Designing an antibody against a Sphingomonas I78 family protein

The target is a peptidase inhibitor I78 family protein from Sphingomonas, possibly just one domain of it. The binder is an antibody Fv, a paired heavy-chain and light-chain variable domain.

Target sequence: MTTVATYGLTAAAMIAALAGCATTPPPREPAGPCRVDEAVRMRYVGTRFRLPMRDEMRYATDSRIARVIRPGDITTQDFREDRLNILVDDARRVEGLRCG

Starting antibody: VH: QVQLQESGPELVKPGASVKISCKASGYTFIKDEISWVKQSNGKSLEWIGIIDMLNGKTNYNQKFKGKATLTVDQASSTAYMQLNSLTSEDSAVYYCVREGSGEPKEDYWGQGTTLTVSS VL: DIVLTQSPSSIYASLGERVTLTCKASQDIDDELNWFQQKPGKSPKTLIYRASILIDGVPSRFSGGGSGQDYSLTISSLEFEDIGIYYCLQEAYNSDTFGGGTRLEIK

Predicted starting complex, target first:
């Protein structure tokens, strides 16, 4: 079983090997439970939020789903162990990451 | 009141470089970013890039990498954009734009700096 | 890069008329779309943030809507001061991009 991040596409072979339609297998789809470690927080918190980061952070936290919470958003008060909450502040920066 | 004051108009020769300034005033410095926008022919708008006023981190439109260099002088709350190897295609109005936190969200554009590249 | 296609390119409308401008993105931008107005001889000014949020001080006759790839700006009753060029901007991806603009004139 092979997990390949987008940076694992390689100088070694991917486009040339892809001439035969060989492709890097998709990463394993995250299923939870969501886990946010300090390495992930250090990588993303304080950075400007862009839409591709939602899926990046979902994979990095092993989350099946992710939601972006912006100022003034009304959200459910439930807890989902497989969900990442990405809190974004008024300046469009990632303010925090929480499982639930 | 937040104000962005850009440096005055520039008339330069092809091949030269120019440095446009954008002085920010009238706010508490926190998560502010300054973006830069090119307006050609009085209409066409292009995003050049953005700089974090606190730490100087930049993100560029790929089209402008090598053409534009964004810097900041935090002590004077001034952002700079240097444009290199100027050609007539660089003749435009250049705006700085405040990106930051606030309640309510406020949008501030500089008055624009007209650059004319003429032989 | 995300392409924003604005239509129409020009509008000639009468005072008091309802005017609708559109902005279509080449892919989903999840409401990360702003609307700007540029009056003749002036710097651009933001009207609408995140597709539908009216900036403080902007007249209530302006409204924004849409989702996904399809967005609109509506002026419920056109006034003379509304003359200018209107732009959309997407901020969802690593490079921001502008639409080509819609010029609004009074007939």
């Amino acid at each position: 079983m092979t997990t390949v991040a987008t940076y694992g596409l390689t100088a070694a072979a991917m486009i040339a090997a892809l001439a035969g339609c060989a492709t890097t297998p998709p990463p394993r789809e995250p299923a939870g439970p969501c886990r946010v470690d300090e390495a992930v927080r250090m990588r993303y918190v304080g950075t400007r939020f862009r839409l591709p980061m939602r899926d990046e952070m979902r994979y990095a936290t092993d989350s099946r789903i992710a939601r972006v919470i912006r100022p003034g958003d009304i959200t459910t008060q439930d807890f989902r162990e497989d969900r990442l909450n990405i809190l974004v502040d008024d300046a469009r920066r990632v303010e925090g990451l929480r499982c639930g | 009141q937040v104000q962005l004051q850009e440096s005055g108009p520039e008339l330069v020769k092809p091949g030269a470089s120019v440095k446009i300034s954008c002085k920010a005033s009238g706010y508490t410095f926190i998560k502010d970013e300054i973006s830069w926008v090119k307006q050609s022919n009085g209409k066409s708008l292009e995003w050049i890039g953005i700089i974090d006023m606190l730490n100087g981190k930049t993100n560029y439109n790929q089209k402008f990498k090598g053409k534009a260099t964004l810097t900041v002088d935090q002590a004077s709350s001034t952002a700079y954009m240097q444009l290199n190897s100027l050609t007539s295609e660089d003749s435009a109005v250049y705006y700085c734009v405040r990106e930051g936190s606030g309640e309510p969200k406020e949008d501030y554009w500089g008055q624009g700096t007209t650059l004319t590249v003429s032989s | 890069d995300i392409v924003l296609t604005q239509s129409p390119s020009s509008i000639y409308a009468s005072l008091g008329e309802r005017v609708t401008l559109t902005c279509k993105a080449s892919q989903d931008i999840d409401d990360e779309l702003n609307w700007f107005q540029q009056k003749p001889g002036k710097s651009p000014k933001t009207l609408i943030y995140r597709a539908s949020i009216l900036i403080d001080g902007v007249p209530s006759r302006f409204s924004g809507g849409g989702s996904g790839q399809d967005y609109s700006l509506t002026i419920s009753s056109l006034e003379f001061e509304d003359i200018g060029i209107y732009y959309c901007l997407q901020e969802a991806y690593n490079s921001d991009t502008f639409g080509g603009g819609t010029r609004l004139e009074i007939k």

The site is rich in arginine: target R48, R50 and R70 lie in loops, R54 in a helix, and R92 and R93 in a strand. Alongside them are the target's helical L51 and P52, loop residues D90 and A91, and acidic strand residues D89 and E95.

The structures and binding effects below may be plausible, but all are computed, not measured. Residues are numbered sequentially along each chain, rather than by an antibody scheme. Each design is built on and compared with the baseline, the best design so far.

What does light-chain N94→D/S95→P do in CDR-L3? Result: The design is predicted to bind better and becomes the baseline. Light-chain N94 only grazes target R50, whereas aspartate packs against it and forms a salt bridge. The proline makes little contact but may stiffen the loop. Target R48 also trades heavy-chain E33 for light-chain D96 as a partner. Either mutation could be responsible.

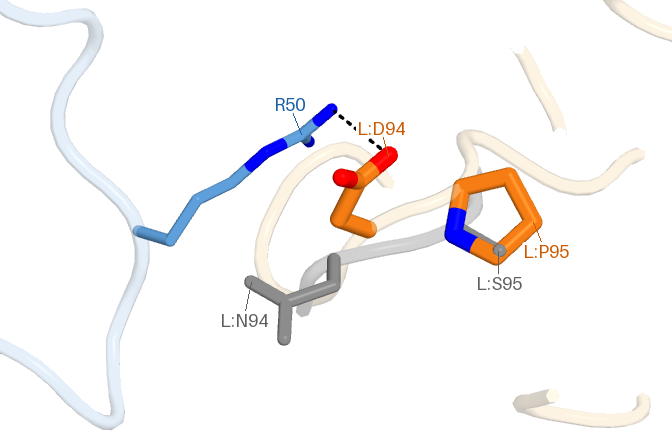
Light-chain N94→D/S95→P beside target R50, with old side chains in gray, new ones in orange and target residues in blue. These views use one predicted model apiece and draw its polar contacts as dashes; the text follows the consensus of the predictions, so the two can differ.

How about light-chain R50→W/A92→K, in CDR-L2 and CDR-L3? Result: A large predicted loss, with no reliable pose. Light-chain R50 packs against target R70 despite their like charges, while light-chain A92 nestles against target L51 and hydrogen bonds to it, backbone to backbone. Tryptophan may be too bulky, or lysine unwelcome among so many arginines.

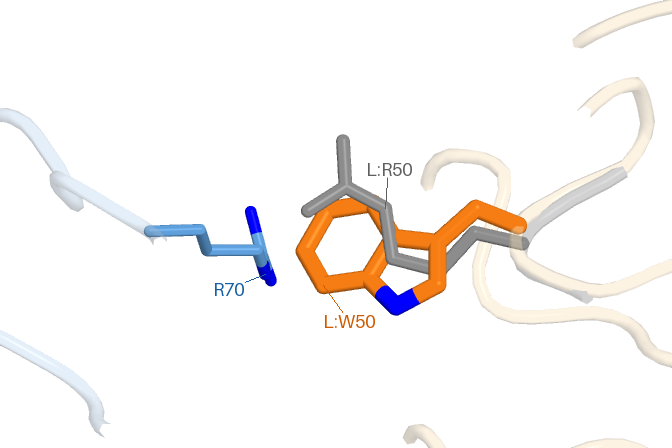
Light-chain R50→W near target R70, overlaid on the baseline pose.

Does heavy-chain K105→L, in CDR-H3, matter? Result: Predicted binding is essentially unchanged, so the baseline stays. The lysine only brushes target D90. Leucine packs against it, but a hydrocarbon side chain probably has little to offer a carboxylate.

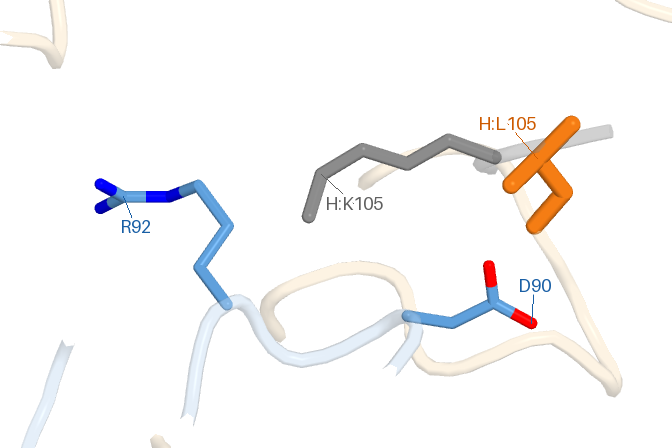
Heavy-chain K105→L with target D90 and R92.

What follows from light-chain E32→D/D94→P, in CDR-L1 and CDR-L3? Result: The pair is computed to be about neutral and is not kept. The shorter acid at light-chain 32 bridges to target R92 instead of R70. Proline keeps the packing on target R50 without the salt bridge, and target R48 switches back from light-chain D96 to heavy-chain E33. With so many arginines nearby, the acids seem able to exchange partners cheaply.

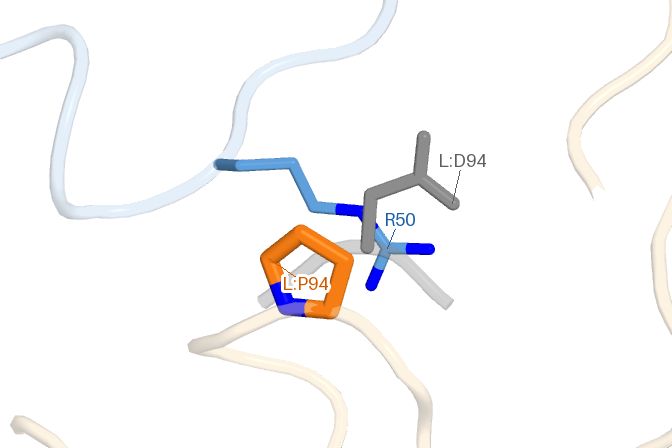
Light-chain D94→P beside target R50.

And light-chain D94→T alone? Result: No clear change is predicted, and the aspartate stays. Threonine replaces the salt bridge to target R50 with a hydrogen bond. Light-chain D30 picks up target R70, and target R48 again swaps light-chain D96 for heavy-chain E33. Charge at position 94 appears dispensable.

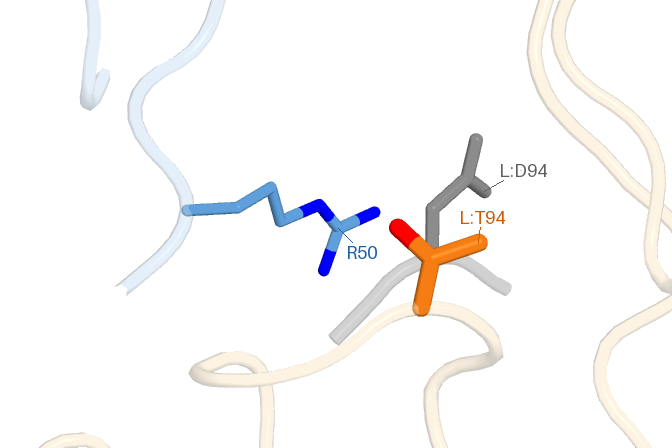
Light-chain D94→T beside target R50.

What happens with heavy-chain S101→L/light-chain Y93→R, in CDR-H3 and CDR-L3? Result: The design is predicted to bind far worse, and its placement is uncertain. The serine hardly reaches target D90, but the tyrosine lies against target L51 and P52. Arginine would put positive charge on that hydrophobic patch, though crowding by the leucine could also contribute.

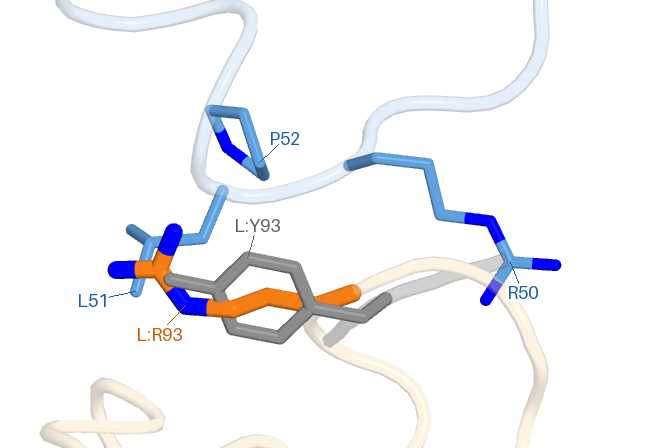
Light-chain Y93→R with target R50, L51 and P52.

How does heavy-chain E33→F, in CDR-H1, fare? Result: A predicted gain, and a new baseline. The glutamate packs on target R93 and forms a salt bridge with it; phenylalanine instead packs across target R48, A91 and R93. Arginine has a hydrocarbon stem and a flat charged tip, both good partners for an aromatic ring, which may outweigh the lost bridge. Heavy-chain K31 also gains a salt bridge to target E95, while light-chain D94 stops packing on target R50.

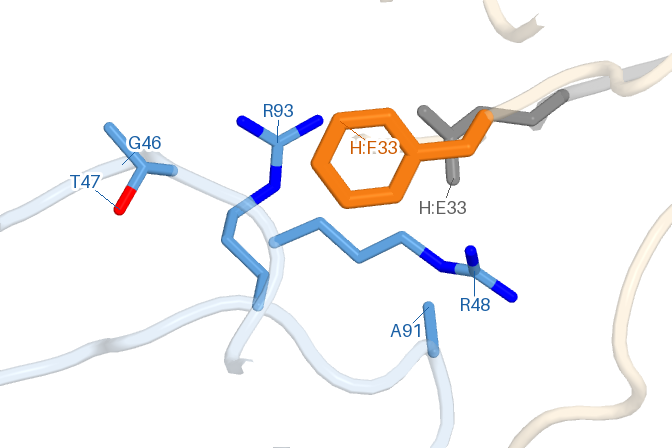
Heavy-chain E33→F with target G46, T47, R48, A91 and R93.

What about heavy-chain N59→W/G100→N, in CDR-H2 and CDR-H3? Result: This is computed to be unfavorable and is dropped. Heavy-chain N59 skims target R50, whereas tryptophan packs on target T47. The new asparagine, like the glycine, scarcely meets target D90 and A91. Light-chain D94 regains its packing, but heavy-chain F33 loses target R48 and heavy-chain K105 loses a salt bridge to target D90. The large ring may disturb its neighbors.

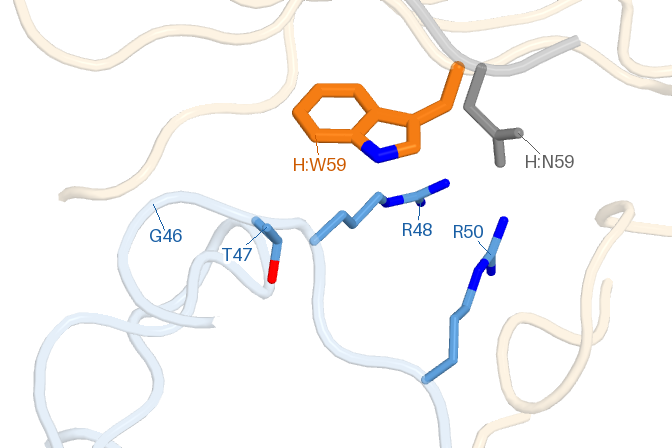
Heavy-chain N59→W with target G46, T47, R48 and R50.

What is the effect of light-chain D30→L/D94→N, in CDR-L1 and CDR-L3? Result: Predicted binding falls sharply, leaving no dependable pose. Both acids have salt bridges to lose: light-chain D30 with target R54, and light-chain D94 with target R50. Since position 94 tolerates uncharged threonine, suspicion falls on position 30, which also packs on target L51, though neither mutation is tested alone.

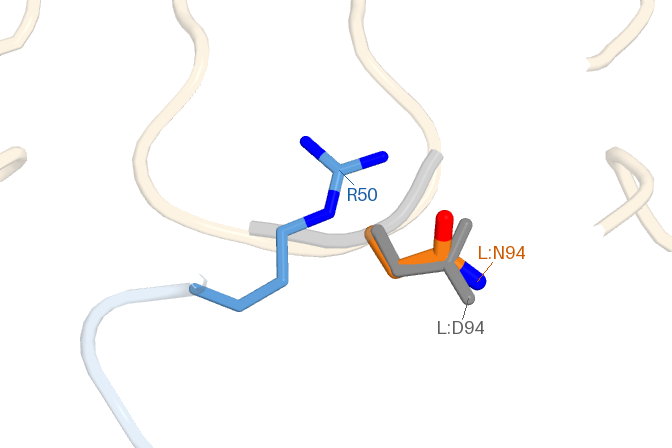
Light-chain D94→N near target R50, overlaid on the baseline pose.

Where does heavy-chain S101→I/light-chain A92→G lead? Result: To a large predicted loss, in a different pose. Isoleucine packs on target F49, V68, R70 and R92, far more than the serine's faint touch on target D90. But glycine loses the alanine's packing and backbone hydrogen bond with target L51, and merely grazes target R93. The new hydrophobic contacts apparently cannot make up for the original arrangement.

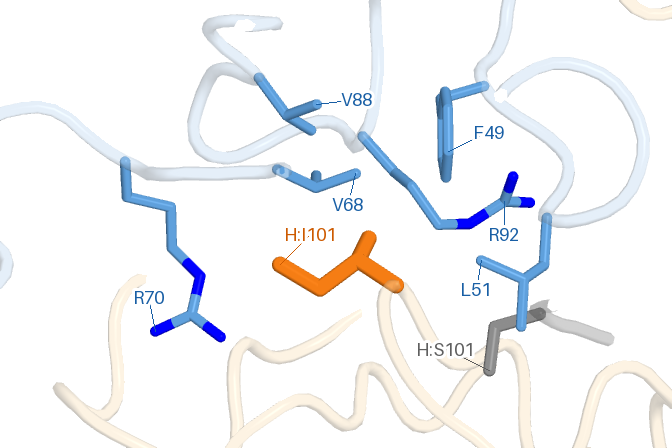
Heavy-chain S101→I with target F49, L51, V68, R70, V88 and R92, the old binder overlaid on the new pose.

What does light-chain Y93→G/D96→T do within CDR-L3? Result: It is computed to be highly unfavorable, with no trustworthy pose. Glycine removes the ring covering target L51 and P52, and threonine removes the charge that pairs with target R48 and R50. Either could account for the loss.

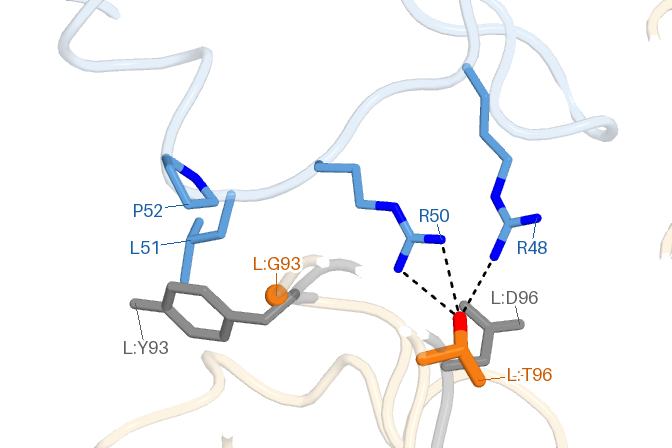
Light-chain Y93→G/D96→T with target R48, R50, L51 and P52.

How does heavy-chain S101→D/K105→V play out in CDR-H3? Result: The design is predicted to bind much worse and finds no convincing pose. The serine sits at the edge of target D90, and the lysine forms a salt bridge with it. Adding an acid while removing that partner plausibly turns attraction into repulsion.

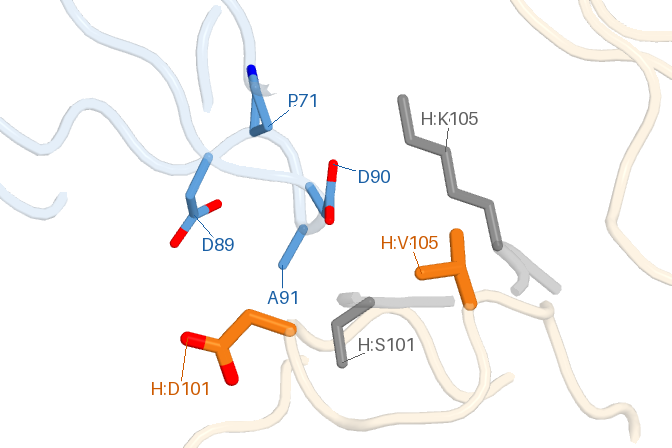
Heavy-chain S101→D/K105→V near target P71, D89, D90 and A91, overlaid on the baseline pose.

What comes of heavy-chain F33→Y/light-chain Y93→W? Result: The predicted loss is large. The new tyrosine keeps target A91 and R93 but loses R48, while tryptophan still covers target L51 and P52. Heavy-chain G100 even gains a backbone hydrogen bond to target A91, and light-chain D94 packs on target R50. These contacts do not explain so steep a drop.

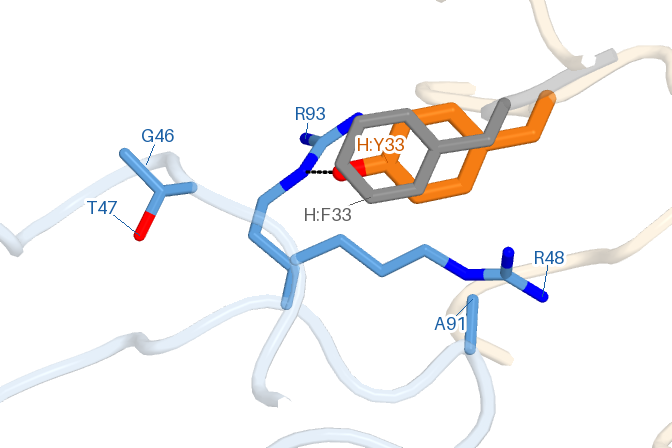
Heavy-chain F33→Y with target G46, T47, R48, A91 and R93.

And heavy-chain I50→D/light-chain E32→Q, in CDR-H2 and CDR-L1? Result: The pair is predicted to bind worse. Aspartate turns the isoleucine's packing on target R48 into a salt bridge, but light-chain E91 and D96 lose theirs to that arginine, perhaps through competition. Glutamine gives up the bridges to target R70 and R92, making only glancing contact with target F49, L51 and R70.

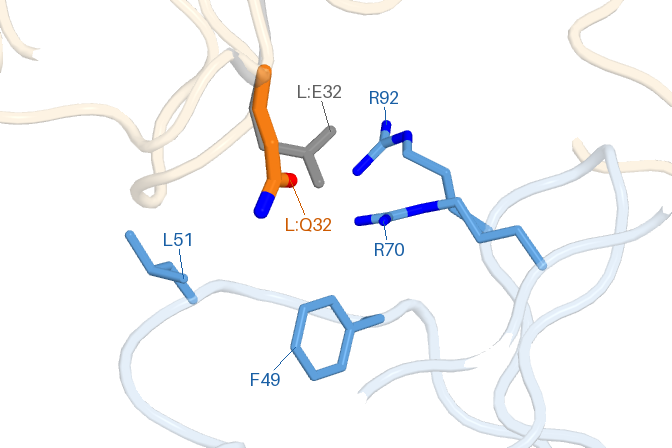
Light-chain E32→Q with target F49, L51, R70 and R92.

What happens with heavy-chain D52→E/light-chain E32→P, in CDR-H2 and CDR-L1? Result: A steep predicted loss, without a settled pose. Heavy-chain D52 pairs with target R93, and the longer glutamate may fit less well. Proline cannot replace the salt bridges from light-chain E32 to target R70 and R92, and may also distort the loop.

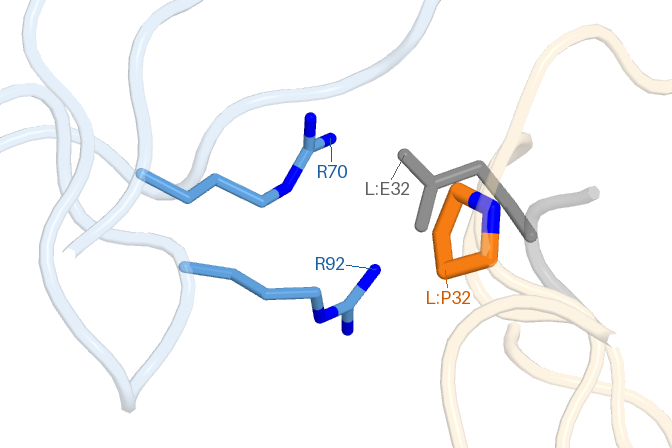
Light-chain E32→P with target R70 and R92.

How does heavy-chain G100→N/light-chain E91→P, in CDR-H3 and CDR-L3, fare? Result: It is computed to be favorable and becomes the baseline. Unlike the glycine, asparagine here forms a backbone-to-backbone hydrogen bond with target A91. Proline gives up the glutamate's salt bridges to target R48 and R92 and its backbone bond to R92, but keeps the packing on R92 and the backbone bond to target R50. Heavy-chain E99 now packs on target A91, and light-chain Y93 and D94 add a backbone bond and packing, respectively, with target R50. Less flexible loops may seat better, but G100→N also appears in a design with a predicted loss, and neither mutation can be credited alone.

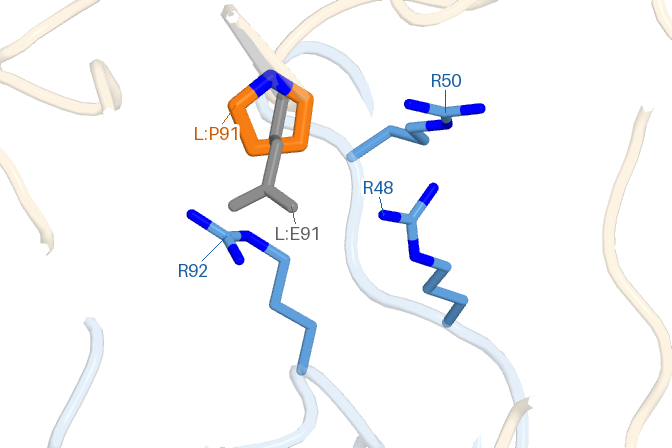
Light-chain E91→P with target R48, R50 and R92.

The best design carries heavy-chain E33→F/G100→N and light-chain E91→P/N94→D/S95→P. It is predicted to bind far better than the start, with moderate confidence in the modelled interface.

Its sequence: VH: QVQLQESGPELVKPGASVKISCKASGYTFIKDFISWVKQSNGKSLEWIGIIDMLNGKTNYNQKFKGKATLTVDQASSTAYMQLNSLTSEDSAVYYCVRENSGEPKEDYWGQGTTLTVSS VL: DIVLTQSPSSIYASLGERVTLTCKASQDIDDELNWFQQKPGKSPKTLIYRASILIDGVPSRFSGGGSGQDYSLTISSLEFEDIGIYYCLQPAYDPDTFGGGTRLEIK

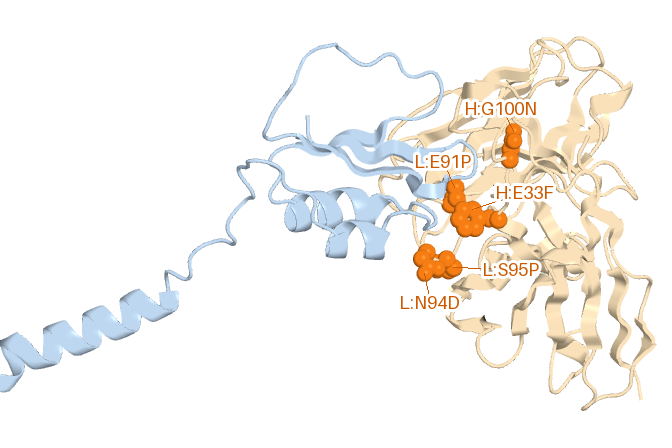
The final complex, with the target in pale blue, the binder in pale orange and side chains that differ from the start as orange spheres.

The predictions favor a binder that meets this target's arginines with both acids and close packing. On the light chain, that means acids at 30 for target R54, at 32 for target R70 and R92, and at 96 for target R48 and R50. Light-chain A92 and Y93 cover the target's L51 and P52 patch, and prolines fit at 91 and 95. Light-chain 94 is forgiving, accepting aspartate, threonine or, in a paired change, proline.

On the heavy chain, the predictions favor phenylalanine at 33 against target R48 and R93, the only gain traced to a single mutation. Around it, heavy-chain I50 and E99 meet target R48, D52 meets target R93, K31 meets target E95, and the N100 backbone bonds to target A91.

The predictions disfavor uncharged residues at light-chain 30 or 32, replacing light-chain A92 or Y93, and bulk or acid at heavy-chain 101, although all of this evidence comes from paired mutations. An added salt bridge is no guarantee of a predicted gain, even on a surface this charged.